User: The target is Staphylococcus protein vraC: MQHCSNVGHSETRMLIIDEFELQAYQASFHYAENDIPPLFFARFWHVFELFQPFITLPITLVETQVTQNAPLPKQPHVQATLTLLEATKIKHFERYRFEMNVNDVLTVHHTFIKQVKL
The starting nanobody, numbered sequentially along its chain, is: QVQLVESGGGVVQTGDSLMLSCTVSGHTSRIYTMGWFRQTPRKQREFVAAIRRSDGSTIYGNSVKGRFTVSRDNAKNMVYLRMNSLKPEDTAVYFCAVQLGNFQEMDLLFFYVYWGQGTQVTVSS

Predicted complex (target, then binder):
């Protein structure tokens, strides 16, 4: 199973929030100007080296969980840590679970599956 | 580091056809899916159509299926939306956008990373 050696690894990056991109996203989900929609941060997986091996895989998102302990203040830069929590094989599927923690107040879990062809 | 520019919007009448174009420039090697969305005032941005760069497979929103056709020209980094049998309900700002990952979900808004500024399409009665 590819990428099993990376389970438990994490990567921290400073994410740059483009105000125009955020405003467009807020308008799409009817968020107020000072609210940052939690799934806005799903757009940043491509900047993490930890995610690069997965960017070419035909993966399907099957679960998203969001936990937020405090408001995420609007800032031009935020710290985010991406962690690979799980890489397992289940019959004809590979399952990969990631955690993105933003500013220690927002956590997004994404579960992807990839079908394994015979 | 990817720029998208839409063109071809305008004012047309019910039943007319219109073709939108999107020029994609910059670091395009990681683009897997090119899509169209639209938005009216006070509504969420609605998925319209998308096309996969690699094999040209397409998906359409239910409200436009059978009337709209998405296509691409990989050599020119262009994506197109041909809109036939236009209705007043199709009036919206149309946005071109791209996914940078090989996600199977071509219609999920939050997988689209770079967006154009939009082009207005207005369909009169």
């Amino acid at each position: 199973m590819q990428h099993c050696s990376n389970v438990g690894h994490s990567e921290t990056r400073m994410l740059i929030i483009d105000e125009f991109e955020l405003q467009a996203y807020q308008a799409s989900f009817h968020y107020a100007e000072n609210d940052i929609p939690p799934l806005f941060f799903a757009r940043f997986w491509h900047v993490f080296e930890l995610f690069q091996p997965f960017i070419t895989l035909p993966i399907t998102l099957v679960e998203t969980q969001v936990t937020q302990n405090a408001p995420l203040p609007k800032q031009p830069h935020v710290q985010a840590t991406l962690t690979l929590l799980e890489a397992t094989k289940i019959k004809h599927f590979e399952r990969y679970r990631f955690e993105m923690n933003v500013n220690d107040v927002l956590t997004v879990h994404h579960t992807f599956i990839k079908q394994v062809k015979l | 580091q990817v720029q998208l520019v839409e063109s071809g919007g305008g004012v047309v009448q019910t039943g007319d056809s219109l073709m939108l174009s999107c020029t994609v420039s910059g670091h395009t090697s990681r683009i897997y899916t090119m899509g169209w969305f639209r938005q009216t005032p006070r509504k969420q941005r609605e998925f319209v159509a998308a096309i996969r760069r690699s094999d040209g497979s397409t998906i359409y929103g239910n409200s436009v299926k059978g009337r709209f056709t998405v296509s691409r020209d990989n050599a020119k980094n262009m994506v197109y939306l041909r809109m036939n049998s236009l209705k007043p309900e199709d009036t919206a700002v149309y946005f071109c956008a791209v996914q940078l990952g090989n996600f199977q979900e071509m219609d999920l808004l939050f997988f689209y990373v770079y967006w154009g500024q939009g082009t207005q399409v207005t369909v009169s009665s």

Model: All structures and outcomes here are computed predictions rather than measurements, so real binding may differ.

User: What does the nanobody mutation V113T, in CDR3, do?

Model: The modelled interaction gets weaker. V113 rests against target R43 and H46, and its backbone hydrogen-bonds to R43. With threonine, the nanobody has no reliable placement. The side chains are similar in shape, so the added polarity is a likely cause.

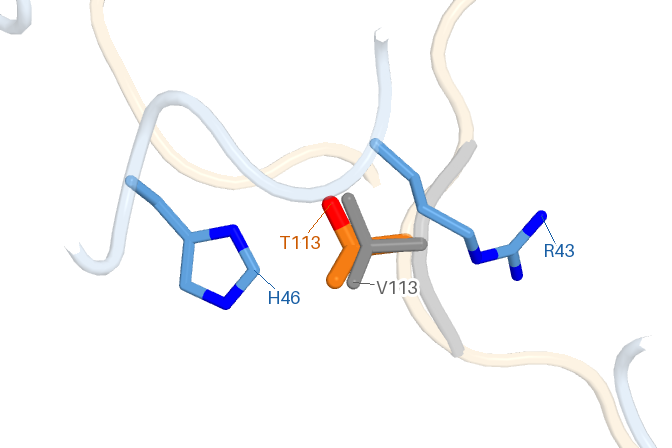
V113T overlaid on the earlier pose, with the old side chain gray, the new one orange and target R43 and H46 blue. Dashes in these pictures mark polar contacts in a single prediction; the description keeps to bonds found in a majority of the models.

User: And F110E, in the same loop?

Model: It is predicted to boost binding and becomes the incumbent. F110 touches target Y25, L39, A42 and L61. Glutamate keeps Y25 and A42 and adds a backbone-to-backbone hydrogen bond with target R43, to which the backbone of binder Y112 now also bonds. Removing the ring may let the loop settle closer.

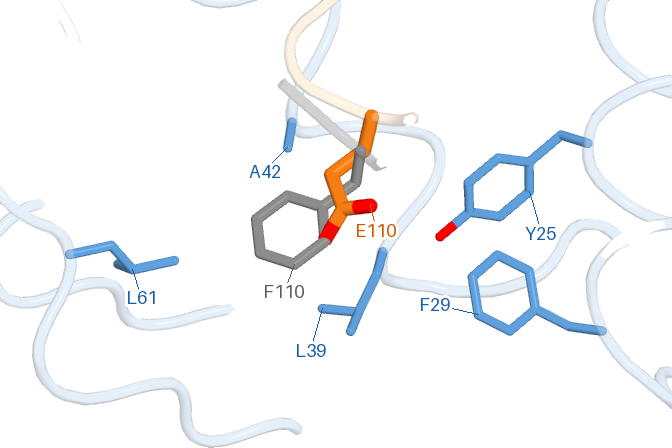
F110E beside target Y25, F29, L39, A42 and L61.

User: How does N102V in CDR3 fare?

Model: The modelled interaction gets much weaker. N102 pairs its backbone with target I55, hydrogen-bonds to the backbone of T56 and lies along T56, L57 and P58. The valine variant cannot be placed with confidence, perhaps because it loses the amide and adds a branch next to the backbone.

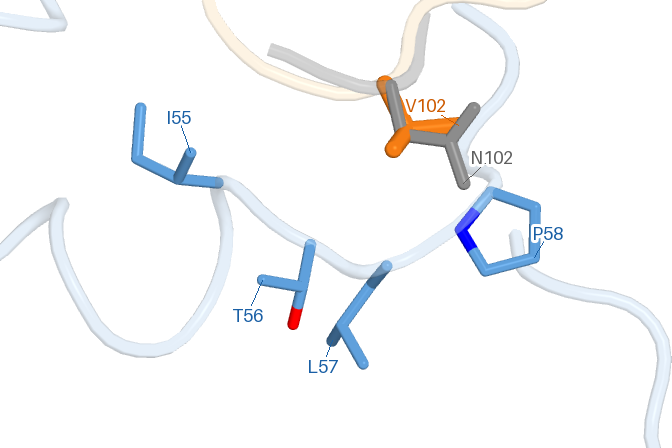
N102V overlaid on the earlier pose, with target I55, T56, L57 and P58.

User: What about its neighbour, with F103E?

Model: This is predicted to diminish binding sharply. F103 sits among target W45, F51, I59 and F112, while the variant has no dependable pose. A charged carboxylate is probably costly to bury in that hydrophobic cluster.

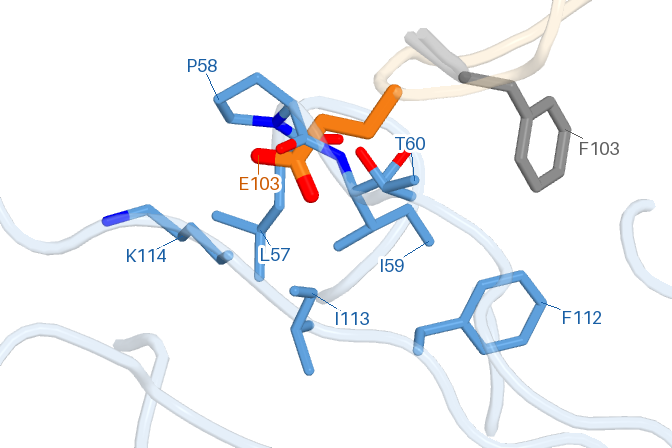
F103E overlaid on the earlier pose, near target residues including L57, I59 and F112.

User: What happens with F111K, also in CDR3?

Model: Here the modelled interaction gets far weaker. F111 contacts target A42, W45 and L61, and with lysine no convincing complex emerges. That nonpolar patch seems to offer nothing to offset a positive charge.

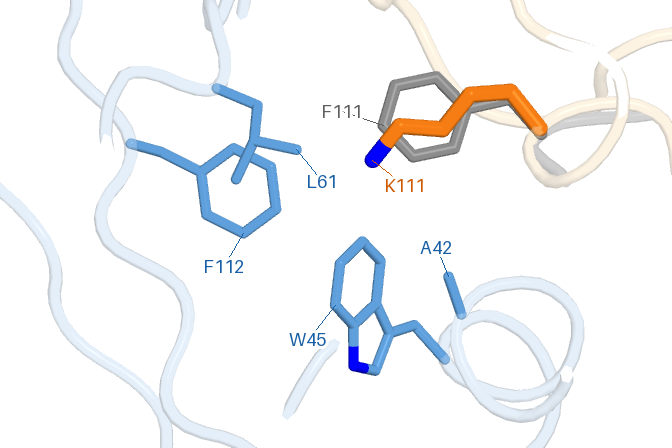
F111K overlaid on the earlier pose, with target A42, W45, L61 and F112.

User: How does the round with N102Y go?

Model: Tyrosine is predicted to diminish binding greatly. The pose becomes uncertain, leaving no trustworthy counterpart to the hydrogen bonds with target I55 and T56. The ring may be too bulky to lie along this stretch.

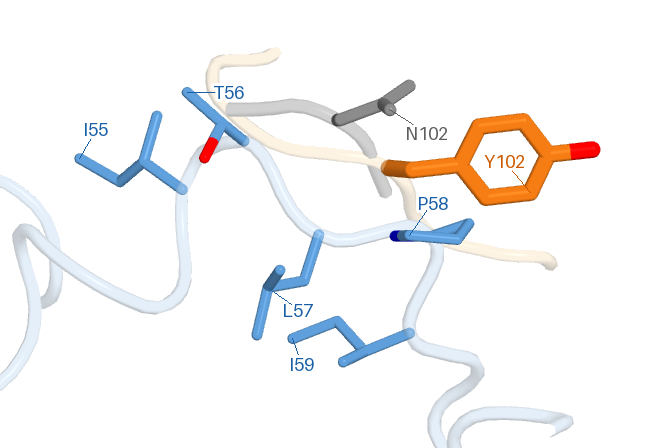
N102Y beside target I55 through I59.

User: And N102F?

Model: Again the modelled interaction gets much weaker, with no reliable fit along target I55 to P58. Phenylalanine lacks tyrosine's hydroxyl, so the likelier problem for both is a large ring replacing a small amide.

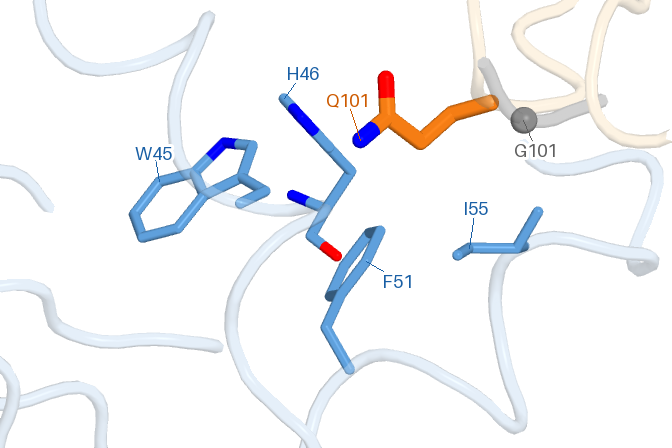
G101Q beside target W45, H46, F51 and I55.

User: What about G101Q in CDR3, which comes between the N102Y and N102F rounds?

Model: It is predicted to diminish binding severely. G101 only grazes target I55, yet glutamine leaves the placement in doubt. The old contact explains little; the loop may need glycine's small size or backbone freedom. As after N102F, the F110E design remains the incumbent.

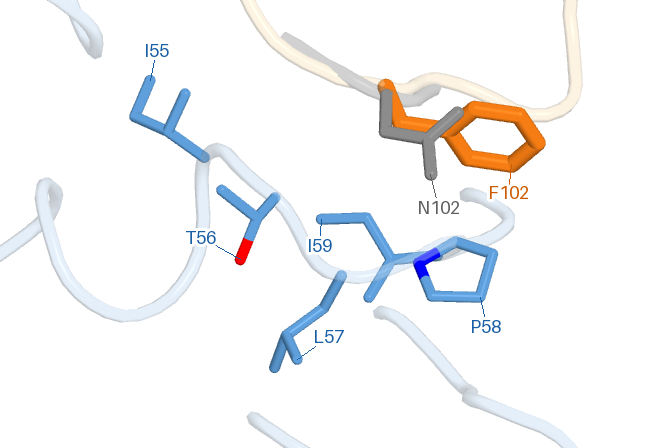
N102F overlaid on the earlier pose, with target I55 through I59.

User: What does V113Q do?

Model: It makes the modelled interaction weaker. Glutamine touches target H46 just as valine does, but the backbone of binder Y112 loses its hydrogen bond to target R43. The longer, polar side chain may shift the adjacent backbone.

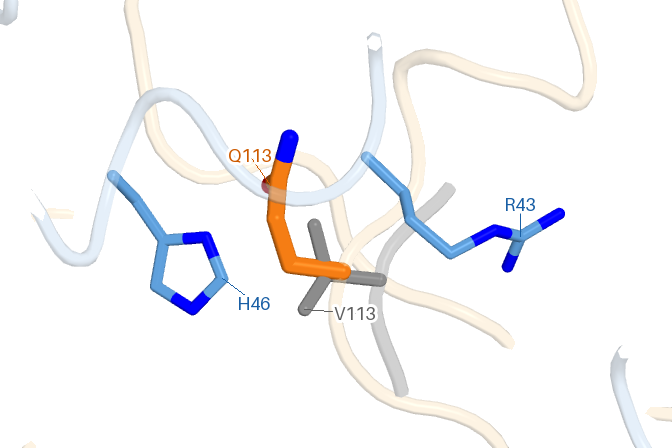
V113Q beside target R43 and H46.

User: And G101V?

Model: Valine is predicted to diminish binding. It reaches target F51 and I55, where glycine only skims I55, and binder Y32 also meets I55. However, binder N102 loses target P58, and binder F103 loses target F51. A side chain here seems to gain contact at its neighbours' expense.

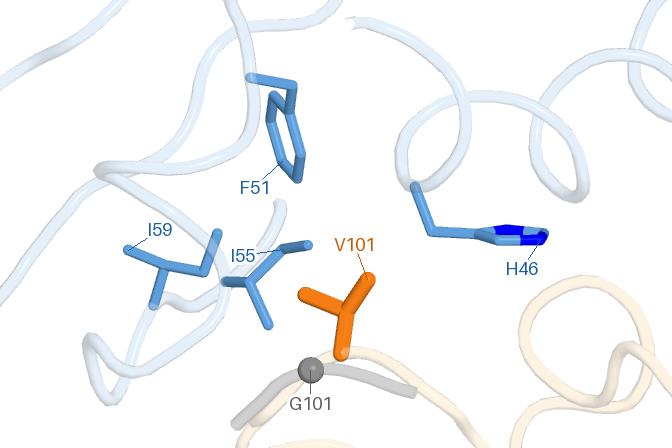
G101V beside target H46, F51, I55 and I59.

User: How does E105N in CDR3 compare?

Model: The modelled interaction gets stronger, making E105N/F110E the incumbent. Like glutamate, asparagine lies against target T60 and L61 and hydrogen-bonds to the L61 backbone, while binder Q104 gains contact with T60. The contacts change too little to settle why, though a neutral amide may be easier to bury.

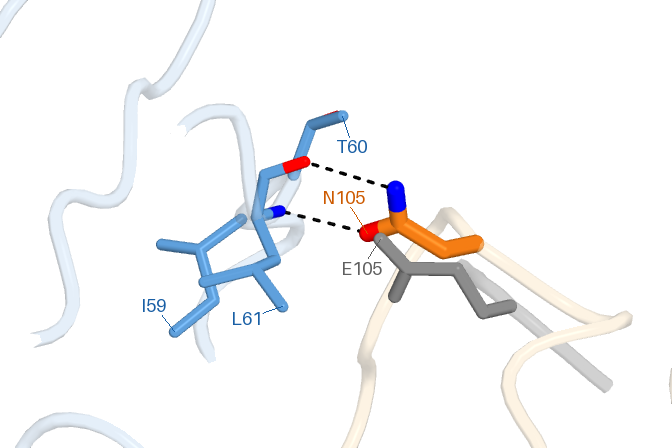
E105N beside target I59, T60 and L61.

User: What about V113L?

Model: Predicted binding is about the same, so valine stays. Leucine keeps target H46 and also reaches R43, to no clear benefit. Together with the threonine and glutamine rounds, this suggests that nonpolar character matters more here than exact size.

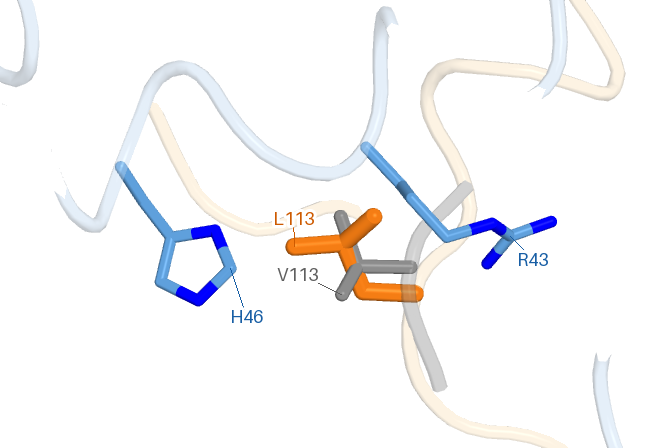
V113L beside target R43 and H46.

User: What follows from N105S?

Model: The modelled interaction gets far weaker. Serine hardly reaches target T60 and L61, and the hydrogen bond to the L61 backbone disappears. It is probably too short to span a gap that both asparagine and glutamate bridge.

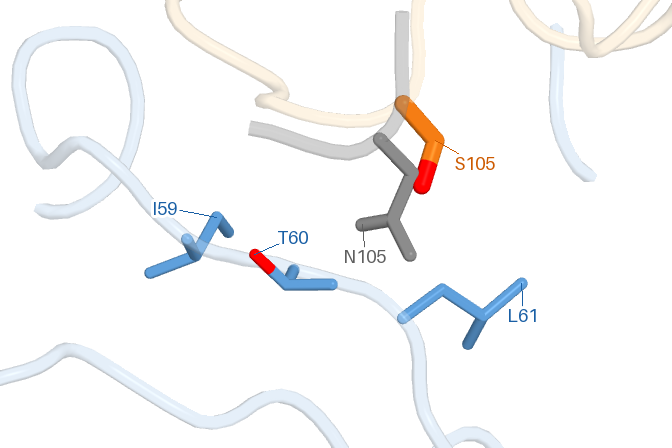
N105S beside target I59, T60 and L61.

User: And R30L, over in CDR1?

Model: The modelled interaction is essentially unchanged, and the incumbent stands. Leucine gives up arginine's hydrogen bond to target Q52 and only brushes I55, while binder E110 trades target A42 for L39. The Q52 bond appears to contribute little.

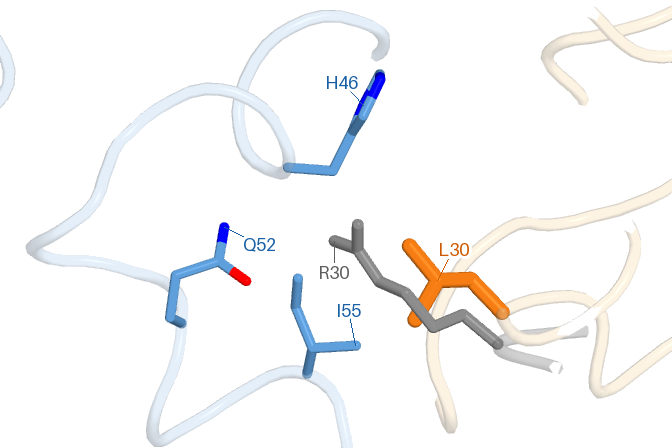
R30L near target H46, Q52 and I55.

User: What does N102L do?

Model: It is predicted to diminish binding. Leucine preserves the backbone pairing with target I55 and the contacts with T56, L57 and P58, but loses the hydrogen bond to the T56 backbone. That points to a role for the amide, while leucine's shape may fit better than valine or a ring.

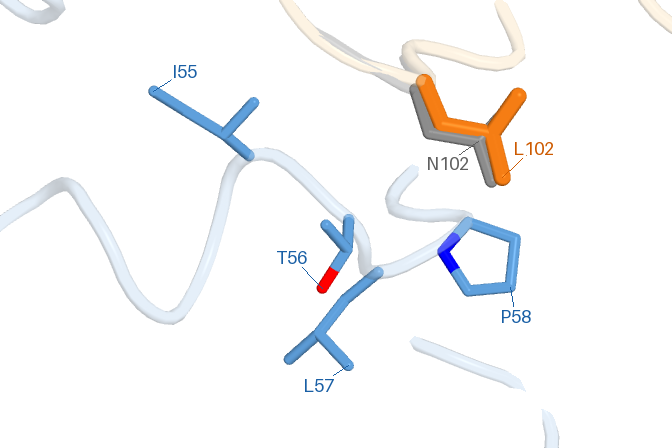
N102L beside target I55, T56, L57 and P58.

User: How about R30T?

Model: Predicted binding holds roughly level, so the mutation is not carried forward. Threonine loses the bond to target Q52 and makes no lasting contact, while binder E110 picks up target L39 and binder F111 picks up target H110. Position 30 again looks peripheral.

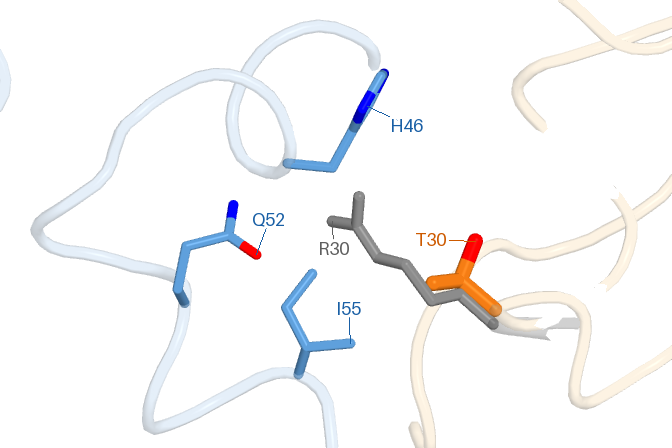
R30T near target H46, Q52 and I55.

User: And F111L?

Model: This mutation is predicted to boost binding and joins the incumbent. Phenylalanine at this stage touches target A42, L61 and F112, whereas leucine touches W45 and L61. Binder F103 gains target W45, and binder E110 exchanges target A42 for L39 and L61. Binder Q104 and N105 lose their packing against target T60 and L61, respectively. On balance, a smaller hydrophobic side chain may help the loop seat itself.

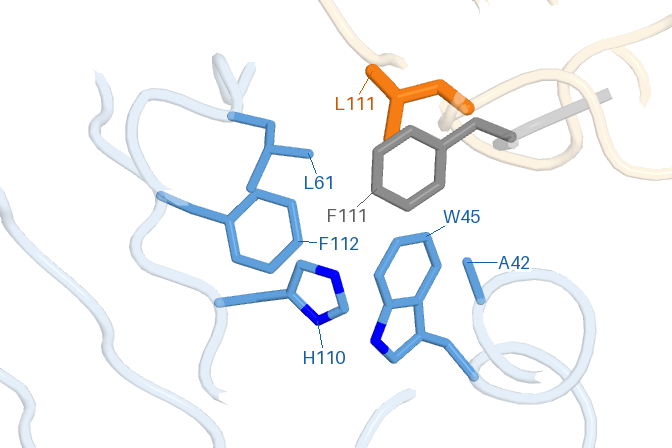
F111L beside target A42, W45, L61, H110 and F112.

User: Which design comes out best overall?

Model: It is E105N/F110E/F111L, whose modelled interaction is much stronger than that of the starting nanobody: QVQLVESGGGVVQTGDSLMLSCTVSGHTSRIYTMGWFRQTPRKQREFVAAIRRSDGSTIYGNSVKGRFTVSRDNAKNMVYLRMNSLKPEDTAVYFCAVQLGNFQNMDLLELYVYWGQGTQVTVSS

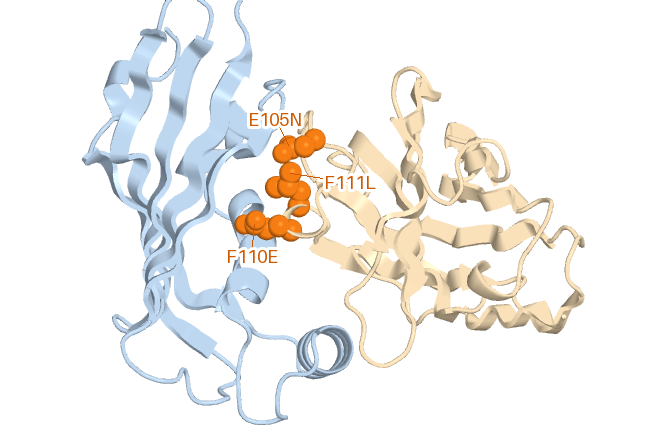
The final complex, with the target pale blue, the binder pale orange and the E105N/F110E/F111L side chains as orange spheres.

User: What does this target want from a binder?

Model: The predictions favor an interface carried mainly by CDR3, combining hydrogen bonds to the target's backbone with hydrophobic packing. Binder N102, Q104 and N105 bond to the backbone along target I55 to L61. Asparagine is the best residue tried at both 102 and 105, and glycine the best at 101.

Binder F103 lies against target W45, I59 and F112, and binder L111 against W45 and L61. Both positions appear to need hydrophobic side chains, with leucine preferred to phenylalanine at 111. At binder 113, valine or leucine suits the helix bearing target R43 and H46.

At binder 110, glutamate is favored over phenylalanine. In the final model it hydrogen-bonds to target T64 and H110, although those bonds are not seen when the mutation first enters. Binder position 30 tolerates both leucine and threonine.

In the binder, the predictions argue against charge at 103 or 111, polar side chains at 113, added bulk at 101, hydrophobic or aromatic replacements at 102, and a side chain at 105 too short to reach the target's backbone.